Mutating a minibinder against a bacterial TfoX N-terminal domain-containing protein

The target is a bacterial TfoX N-terminal domain-containing protein.

Target sequence: MAEPYLERLVTMVGGARPKTSRGVRLQCRHFFSGAALYANGTICASLTPVGFAVKLSQESRAALLRDGRGKPLRYFEGGPIKKEYVLLSAAVLAEPAAVRAFLRESIRYATSGRQTRPTRR

Starting binder sequence: MSFYEKAREMLVKILKGELSFEKVVYQFAKENGVSVDELLKAFKKILREVKNELKAGKFPKEVREMIKENIRSVVDLLGDDEFAEEFEDFFEEQ

Predicted structure:
Amino acid sequence: MAEPYLERLVTMVGGARPKTSRGVRLQCRHFFSGAALYANGTICASLTPVGFAVKLSQESRAALLRDGRGKPLRYFEGGPIKKEYVLLSAAVLAEPAAVRAFLRESIRYATSGRQTRPTRR
Amino acid sequence: MSFYEKAREMLVKILKGELSFEKVVYQFAKENGVSVDELLKAFKKILREVKNELKAGKFPKEVREMIKENIRSVVDLLGDDEFAEEFEDFFEEQ
Repeated sequence: MAEPYLERLVTMVGGARPKTSRGVRLQCRHFFSGAALYANGTICASLTPVGFAVKLSQESRAALLRDGRGKPLRYFEGGPIKKEYVLLSAAVLAEPAAVRAFLRESIRYATSGRQTRPTRR
Repeated sequence: MSFYEKAREMLVKILKGELSFEKVVYQFAKENGVSVDELLKAFKKILREVKNELKAGKFPKEVREMIKENIRSVVDLLGDDEFAEEFEDFFEEQ
């Protein structure tokens, strides 16, 4: 077995916790073949064998796809593109400050009220 | 067994932690002559059924606990936030 994803994600999230809005509950869980971060019960990031992926606004994802720091996310061969996410490059994952910044952005996105979805309450 | 019945058996094993989702899904779709998309649509339907069965107290206690532990990740893997919202009550109990 390779590196434990849950332990790695917990460490990454611990580094991002400063500057995260108070009152946000962050929980790392086992997810697929790796781990995922939940903010107030909503998944917002994952670290799996395909890499480090985060949910961000459509505008942020589009910019990352254009500049090459991000790619479309598929968790497995033949699987769907997870359009809510962007798969961040290995270069991003190797930079702890960049990882913290993307985690904070993703947490803010997941907890700031609404991702783009139907207005039913 | 029908495709749906085989898919249900496989998904329940995944929910019990007995199979690795990523290792089996592509091969299963290929062996049964369906697209991965068709298989995932079936899985979403089965997840709804499993949720209802869990709410009805079905499955032995140990199996229910295993399924409850894994169902959130499978739901989030297969669907978007709208699909996950269908399971929100269930997730809040965990």

All structures and effects described here are computational predictions, judged at the binding interface rather than measured.

The first variant is Asp81Leu, in the binder's fifth helix. Asp81 forms a salt bridge with target Lys55 and hydrogen bonds with target Gln115 and, through backbone, Glu84, whose negative charge lies close to its own. The variant ranks higher and becomes the template. Leu81 gives up those polar contacts and rests against target Arg117 and Pro118. Relief from charge repulsion, together with the new packing, probably outweighs the lost bonds.

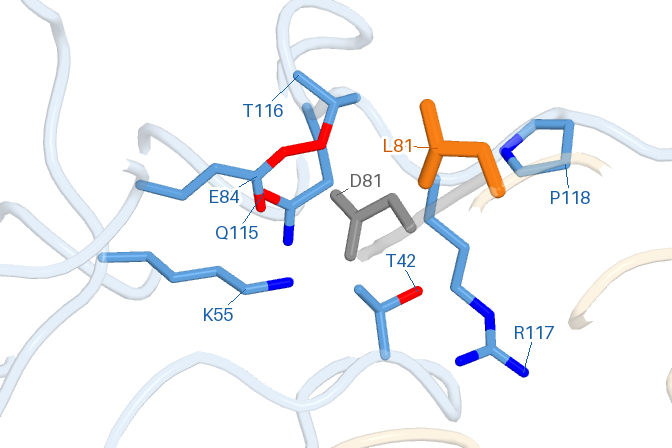
Asp81Leu, with the old side chain in gray, the new one in orange and target residues, including Lys55, Glu84, Arg117 and Pro118, in blue. Each close-up shows one of several predicted models, with close polar atoms joined by dashes; the description keeps to bonds found in a majority of the models.

Phe91Leu changes another fifth-helix residue, one with no consistent target contact. Predicted affinity falls sharply. Leu91 has no steady partner either, but the binder shifts on the target. The phenylalanine may support the binder's own structure in a way that positions the interface.

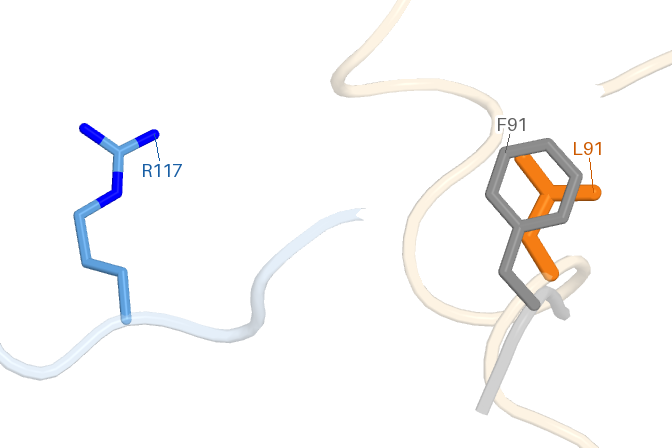
Phe91Leu, shown with target Arg117.

Leu77Phe + Gly79Glu alters the fourth helix and the loop after it. Leu77 lies against target Phe32, Tyr75 and Phe76 and has a backbone hydrogen bond with target Lys82, which Gly79 only grazes. Predicted binding is essentially unchanged, so the template stays. Phe77 adds packing with target Pro80 and Lys82, while Glu79 forms a salt bridge with that lysine but sits near target Glu84. This repulsion, and the loss of binder Leu78's backbone bond to Lys82, may cancel the gains.

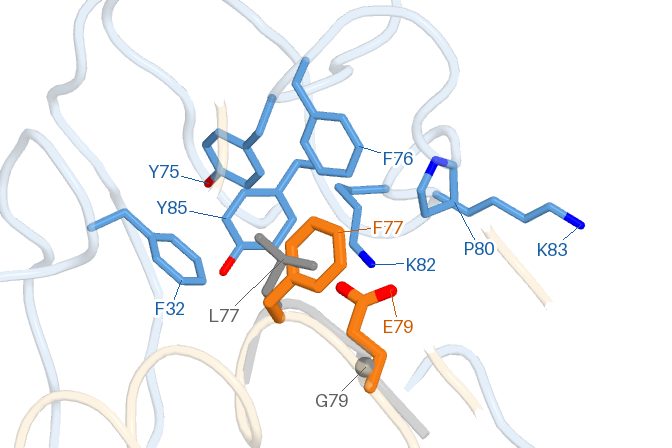
Leu77Phe + Gly79Glu, with target residues including Phe32, Tyr75, Phe76, Pro80 and Lys82.

Val25Thr + Leu77Phe pairs the same phenylalanine with a mutation in the second helix, where Val25 touches target Phe76. The pair is predicted to stabilize the complex, and both mutations join the template. Thr25, similar in shape to valine, keeps its contact. Phe77 retains the leucine's aromatic partners and also reaches target Pro80. The larger ring plausibly fills this hydrophobic patch better, although the variant does not separate the two mutations.

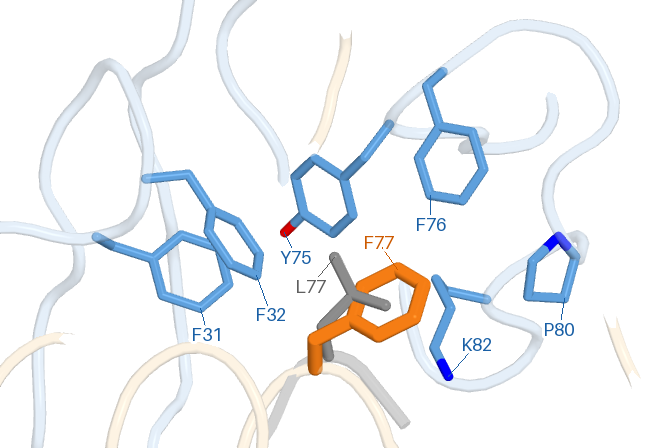
Leu77Phe among target Phe31, Phe32, Tyr75, Phe76, Pro80 and Lys82.

Asp76Ser replaces a fourth-helix residue that hydrogen bonds to target Tyr38 and packs against both that ring and target Ile43. Predicted binding is improved, and Ser76 is carried forward. The serine makes the same contacts, so the likely advantage is that a small, neutral hydroxyl supplies the hydrogen bond without the cost of holding a charge against nonpolar side chains.

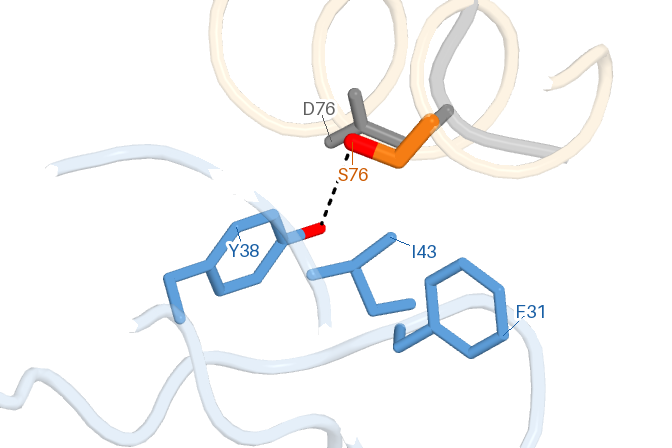
Asp76Ser beside target Phe31, Tyr38 and Ile43.

Phe21Glu changes a binder loop residue that sits against target Phe32 and Phe76. It ranks far lower than the template. Glu21 still touches Phe32 but loses Phe76, and other contacts rearrange, with binder Leu40 leaving target Pro80 and binder Val74 leaving target Phe32. A carboxylate is presumably a poor substitute for a ring on this aromatic surface.

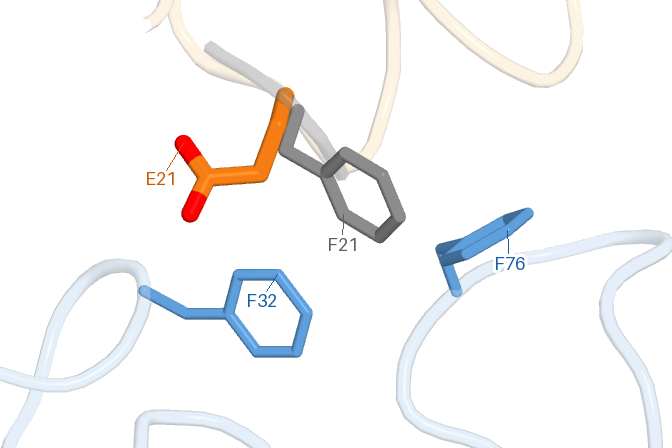
Phe21Glu with target Phe32 and Phe76.

Ser73Phe + Ser76Met changes two serines in the fourth helix. Ser73 contacts target Phe31 and Phe32, while Ser76 meets target Tyr38 and Ile43. The variant ranks much worse. The binder cannot be placed on the target with confidence, so there are no new contacts to interpret. Crowding where the helix approaches the target is a reasonable guess, but either mutation could be responsible.

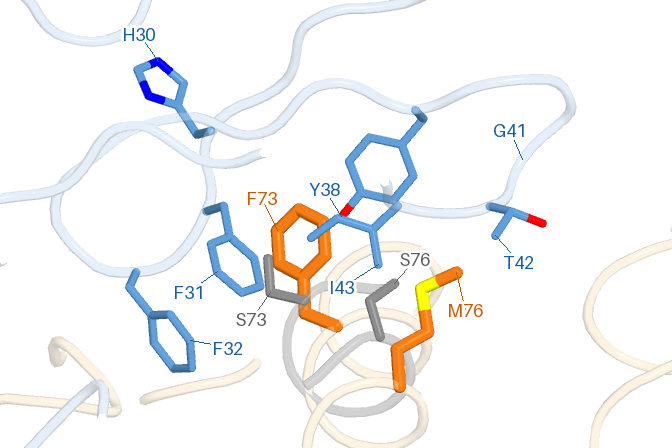
Ser73Phe + Ser76Met, with target residues including Phe31, Phe32, Tyr38 and Ile43.

Thr25Gln swaps the second-helix residue that touches target Phe76. Predicted binding is greatly reduced. Gln25 touches the same ring, so the contacts do not explain the drop. The site may prefer a compact, beta-branched side chain such as valine or threonine to a long, flexible amide.

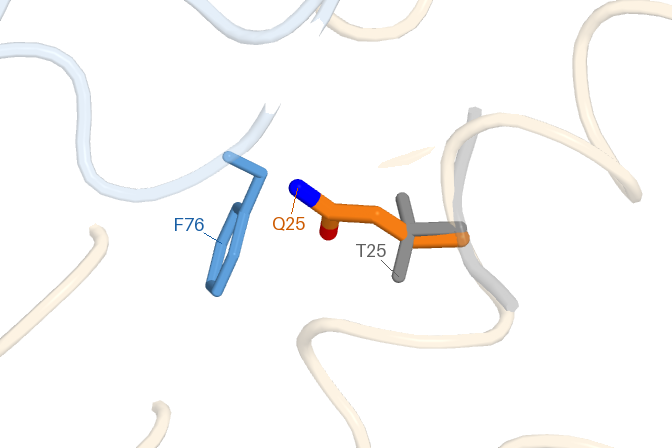
Thr25Gln next to target Phe76.

Arg72Tyr + Glu92Trp replaces two charged residues. Arg72, in the fourth helix, lies against target Tyr38 and the like-charged Arg29, and Glu92, in the fifth, forms a salt bridge with target Arg25. Predicted affinity falls. Tyr72 keeps the Tyr38 contact and hydrogen bonds to the backbone of target Gly41, while Trp92 covers target Arg25, Asn40 and Gly41. However, the Arg25 salt bridge is gone, as is one between binder Glu69 and target Arg29, and binder Ser73 and Ser76 lose some packing. These losses may outweigh the additions.

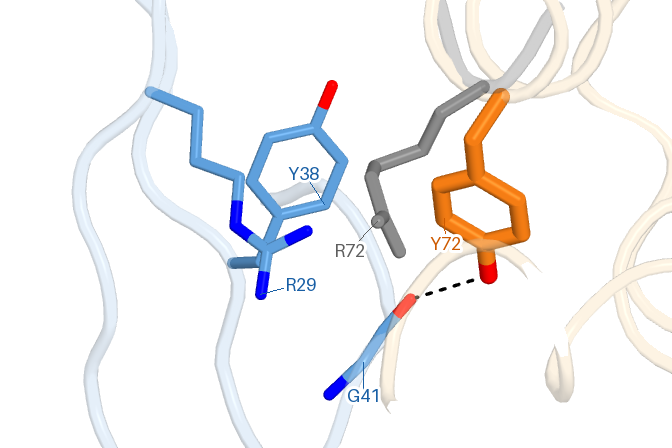
Arg72Tyr with target Arg29, Tyr38 and Gly41.

In Phe21Asp + Glu69Ile, the residues replaced are the ring that contacts target Phe32 and Phe76 and the fourth-helix glutamate paired with target Arg29. This variant ranks far lower, and its binding geometry is uncertain. An acid at position 21 is the natural suspect, given Phe21Glu, but removing the glutamate could also contribute.

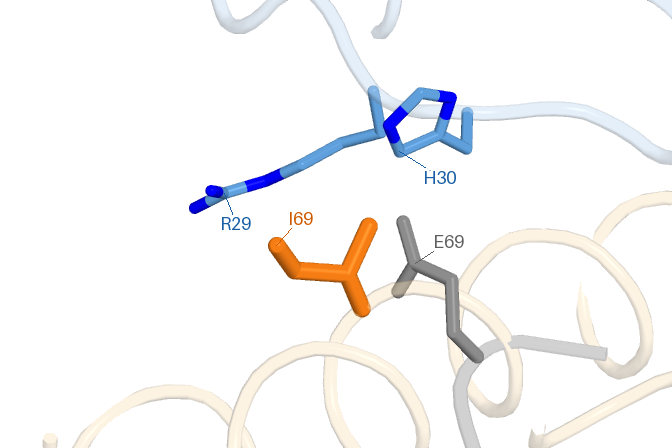
Glu69Ile near target Arg29 and His30.

Arg72Tyr is next tested alone, again replacing the arginine beside target Arg29 and Tyr38. It is predicted to destabilize the complex substantially. Tyr72 again bonds to the backbone of target Gly41, binder Phe91 comes into contact with the target, and the salt bridge from binder Glu69 to target Arg29 disappears. Removing an apparent charge repulsion does not help here, perhaps because the rigid ring disturbs the arrangement around Arg29.

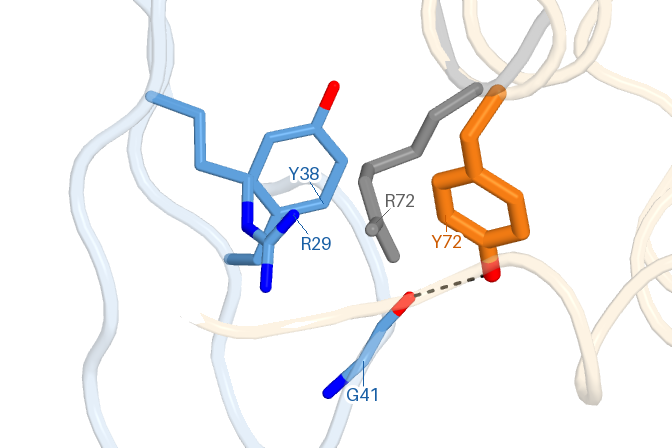
Arg72Tyr as a single mutation, with target Arg29, Tyr38 and Gly41.

Ser76Glu replaces the serine that hydrogen bonds to target Tyr38 and touches target Ile43. Predicted affinity drops steeply. Glu76 stays against both residues but makes no hydrogen bond to the tyrosine. This fits the earlier comparison: aspartate carries a charge but makes the bond, serine makes it without a charge, and glutamate seems to pay for the charge with no bond in return.

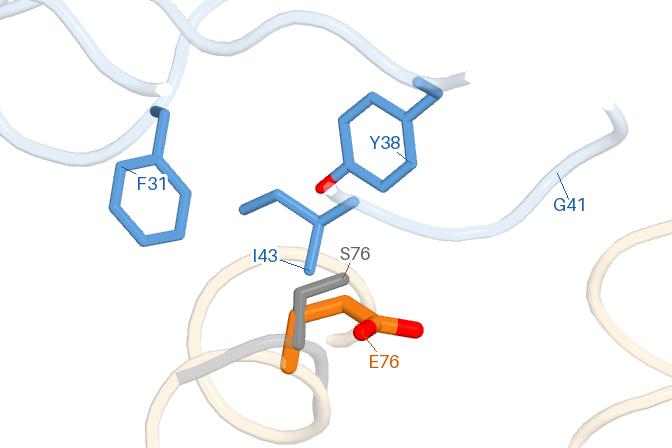
Ser76Glu with target Phe31, Tyr38, Gly41 and Ile43.

Tyr26Phe removes the hydroxyl from a second-helix ring lying along target Glu77 and Gly78. The ranking hardly moves, and the template keeps its tyrosine. Phe26 has the same partners, which suggests that the hydroxyl contributes little.

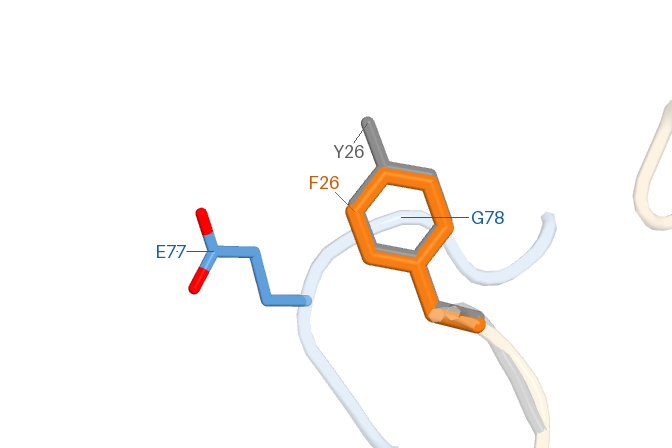
Tyr26Phe alongside target Glu77 and Gly78.

Phe21Trp + Gly79Leu changes two binder loop positions. Phe21 contacts target Phe32 and Phe76, while Gly79 only brushes target Lys82 and Glu84. Predicted binding is strongly reduced. Trp21 keeps both aromatic partners and Leu79 meets target Glu84 and Tyr85, but binder Ser73 loses touch with target Phe32. The indole may be too bulky, or the loop may need a backbone shape that leucine adopts poorly. This pair cannot distinguish those explanations.

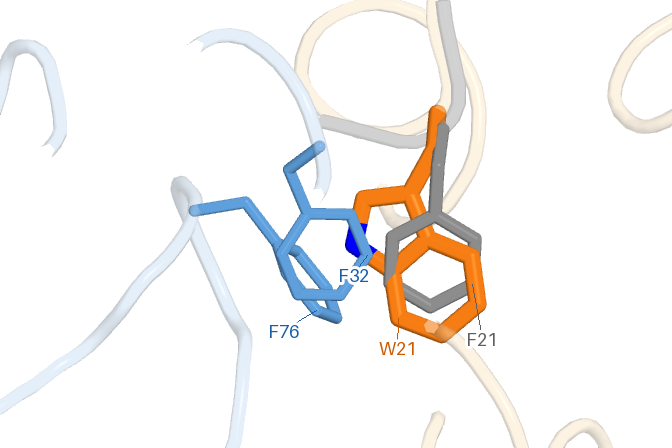
Phe21Trp with target Phe32 and Phe76.

Glu92Trp, on its own, replaces the salt-bridge partner of target Arg25. Predicted binding is about unchanged, and the mutation is not kept. Trp92 lies against target Arg25 and Asn40 and has a backbone hydrogen bond with the arginine, apparently an even trade. Taken together, the single variants point to Arg72Tyr as the harmful member of the earlier pair.

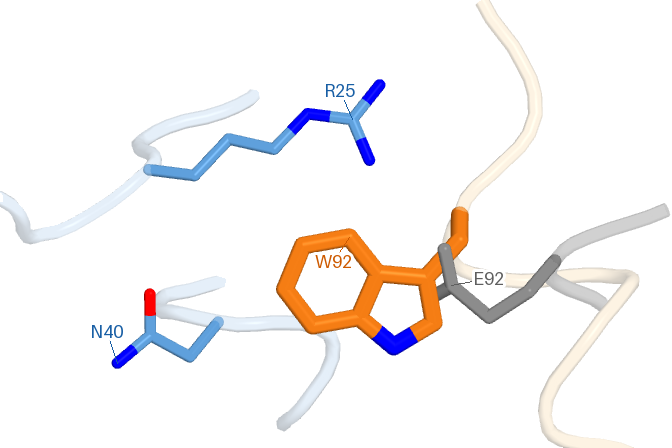
Glu92Trp with target Arg25 and Asn40.

Glu69Asp + Glu92Met changes the glutamates that pair with target Arg29 and Arg25, respectively. It ranks about level with the template, which is retained. The shorter Asp69 scarcely reaches Arg29, and Met92 has no lasting target contact. Both salt bridges therefore look dispensable, as is common for charge pairs exposed to water. The lost Glu69 bridge is thus unlikely to explain the Arg72Tyr result by itself.

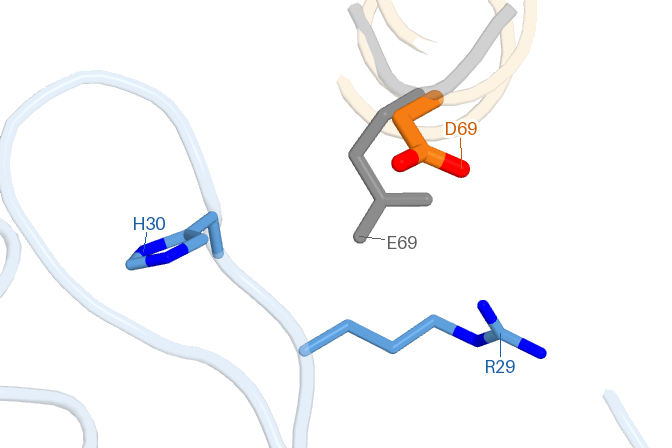
Glu69Asp near target Arg29 and His30.

Ser73Tyr puts a ring in place of the serine facing target Phe31 and Phe32. The result is a large fall in predicted affinity. Tyr73 keeps both partners and adds target His30, so lost contacts are not the explanation. As with the variant containing Ser73Phe, a bulky side chain may keep the fourth helix from seating closely.

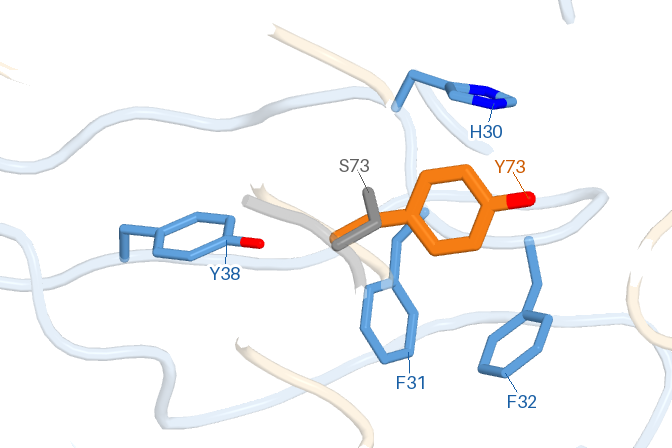
Ser73Tyr among target His30, Phe31, Phe32 and Tyr38.

Phe77Leu + Glu88Asn restores the starting leucine and alters a fifth-helix residue with no steady target partner. Phe77 contacts target Phe32, Tyr75, Phe76, Pro80 and Lys82. The variant ranks far worse. Leu77 keeps the aromatic partners and the backbone bond but no longer packs against Pro80 or Lys82, and Asn88 makes no regular contact. The lost packing is the likelier cause, though an effect of Asn88 on its helix cannot be excluded.

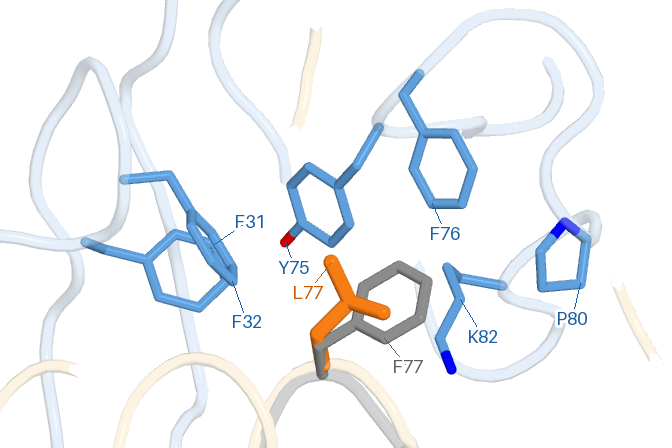
Phe77Leu among target Phe31, Phe32, Tyr75, Phe76, Pro80 and Lys82.

Leu78Pro sits at the end of the fourth helix, where the leucine has only glancing contact with target Lys82. It ranks much lower, and no reliable bound structure emerges. Proline lacks an amide hydrogen and restricts the backbone, so it probably distorts the turn that presents binder Phe77.

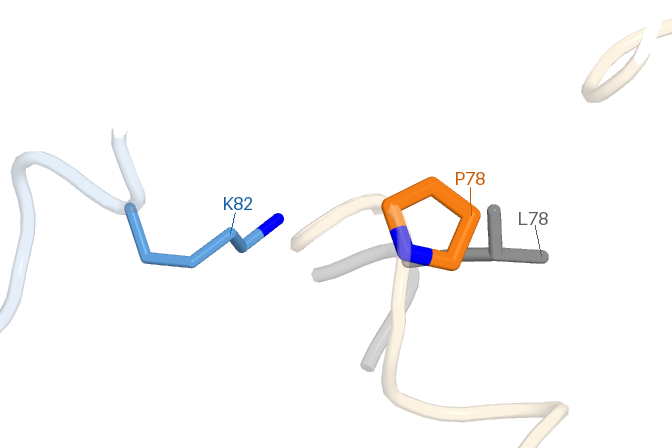
Leu78Pro, overlaid on the template's pose, with target Lys82.

The best design overall is Val25Thr + Asp76Ser + Leu77Phe + Asp81Leu. It ranks far higher than the starting binder, and its interface is predicted with confidence.

Final binder sequence: MSFYEKAREMLVKILKGELSFEKVTYQFAKENGVSVDELLKAFKKILREVKNELKAGKFPKEVREMIKENIRSVVSFLGDLEFAEEFEDFFEEQ

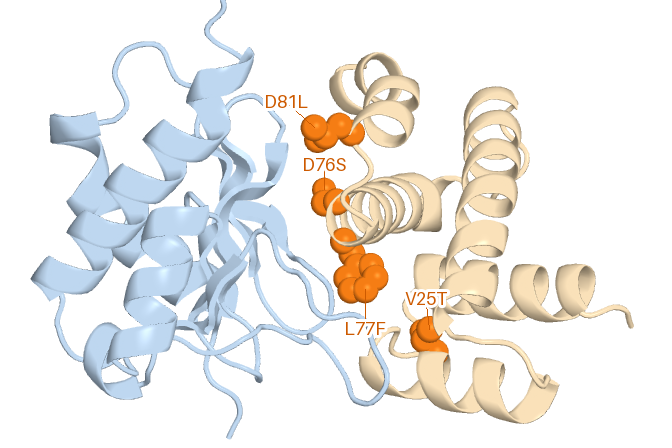
The whole final complex, with the target in pale blue, the binder in pale orange and the side chains that differ from the start as orange spheres.

The predictions favor a binder that fits closely around the target's aromatic loop residues Phe31, Phe32, Tyr75 and Phe76. Phenylalanine is the preferred side chain at binder positions 21 and 77, with the latter extending to target Pro80 and Lys82, although the evidence at 77 comes from paired mutations. Nearby binder positions do best with small residues: threonine or valine at 25, serine at 73, and a neutral serine at 76 to hydrogen bond with target Tyr38. Arginine is favored over tyrosine at 72. Leucine is favored over aspartate at 81, perhaps mainly for removing a charge near target Glu84, since it is not among the final design's main contacts.

The predictions are more tolerant of losing the binder's Tyr26 hydroxyl or its salt bridges from positions 69 and 92. They argue against acids at 21 and 76, large rings at 73, glutamine at 25 and proline at 78. They also favor keeping binder Phe91, which appears to matter even without a steady contact with the target.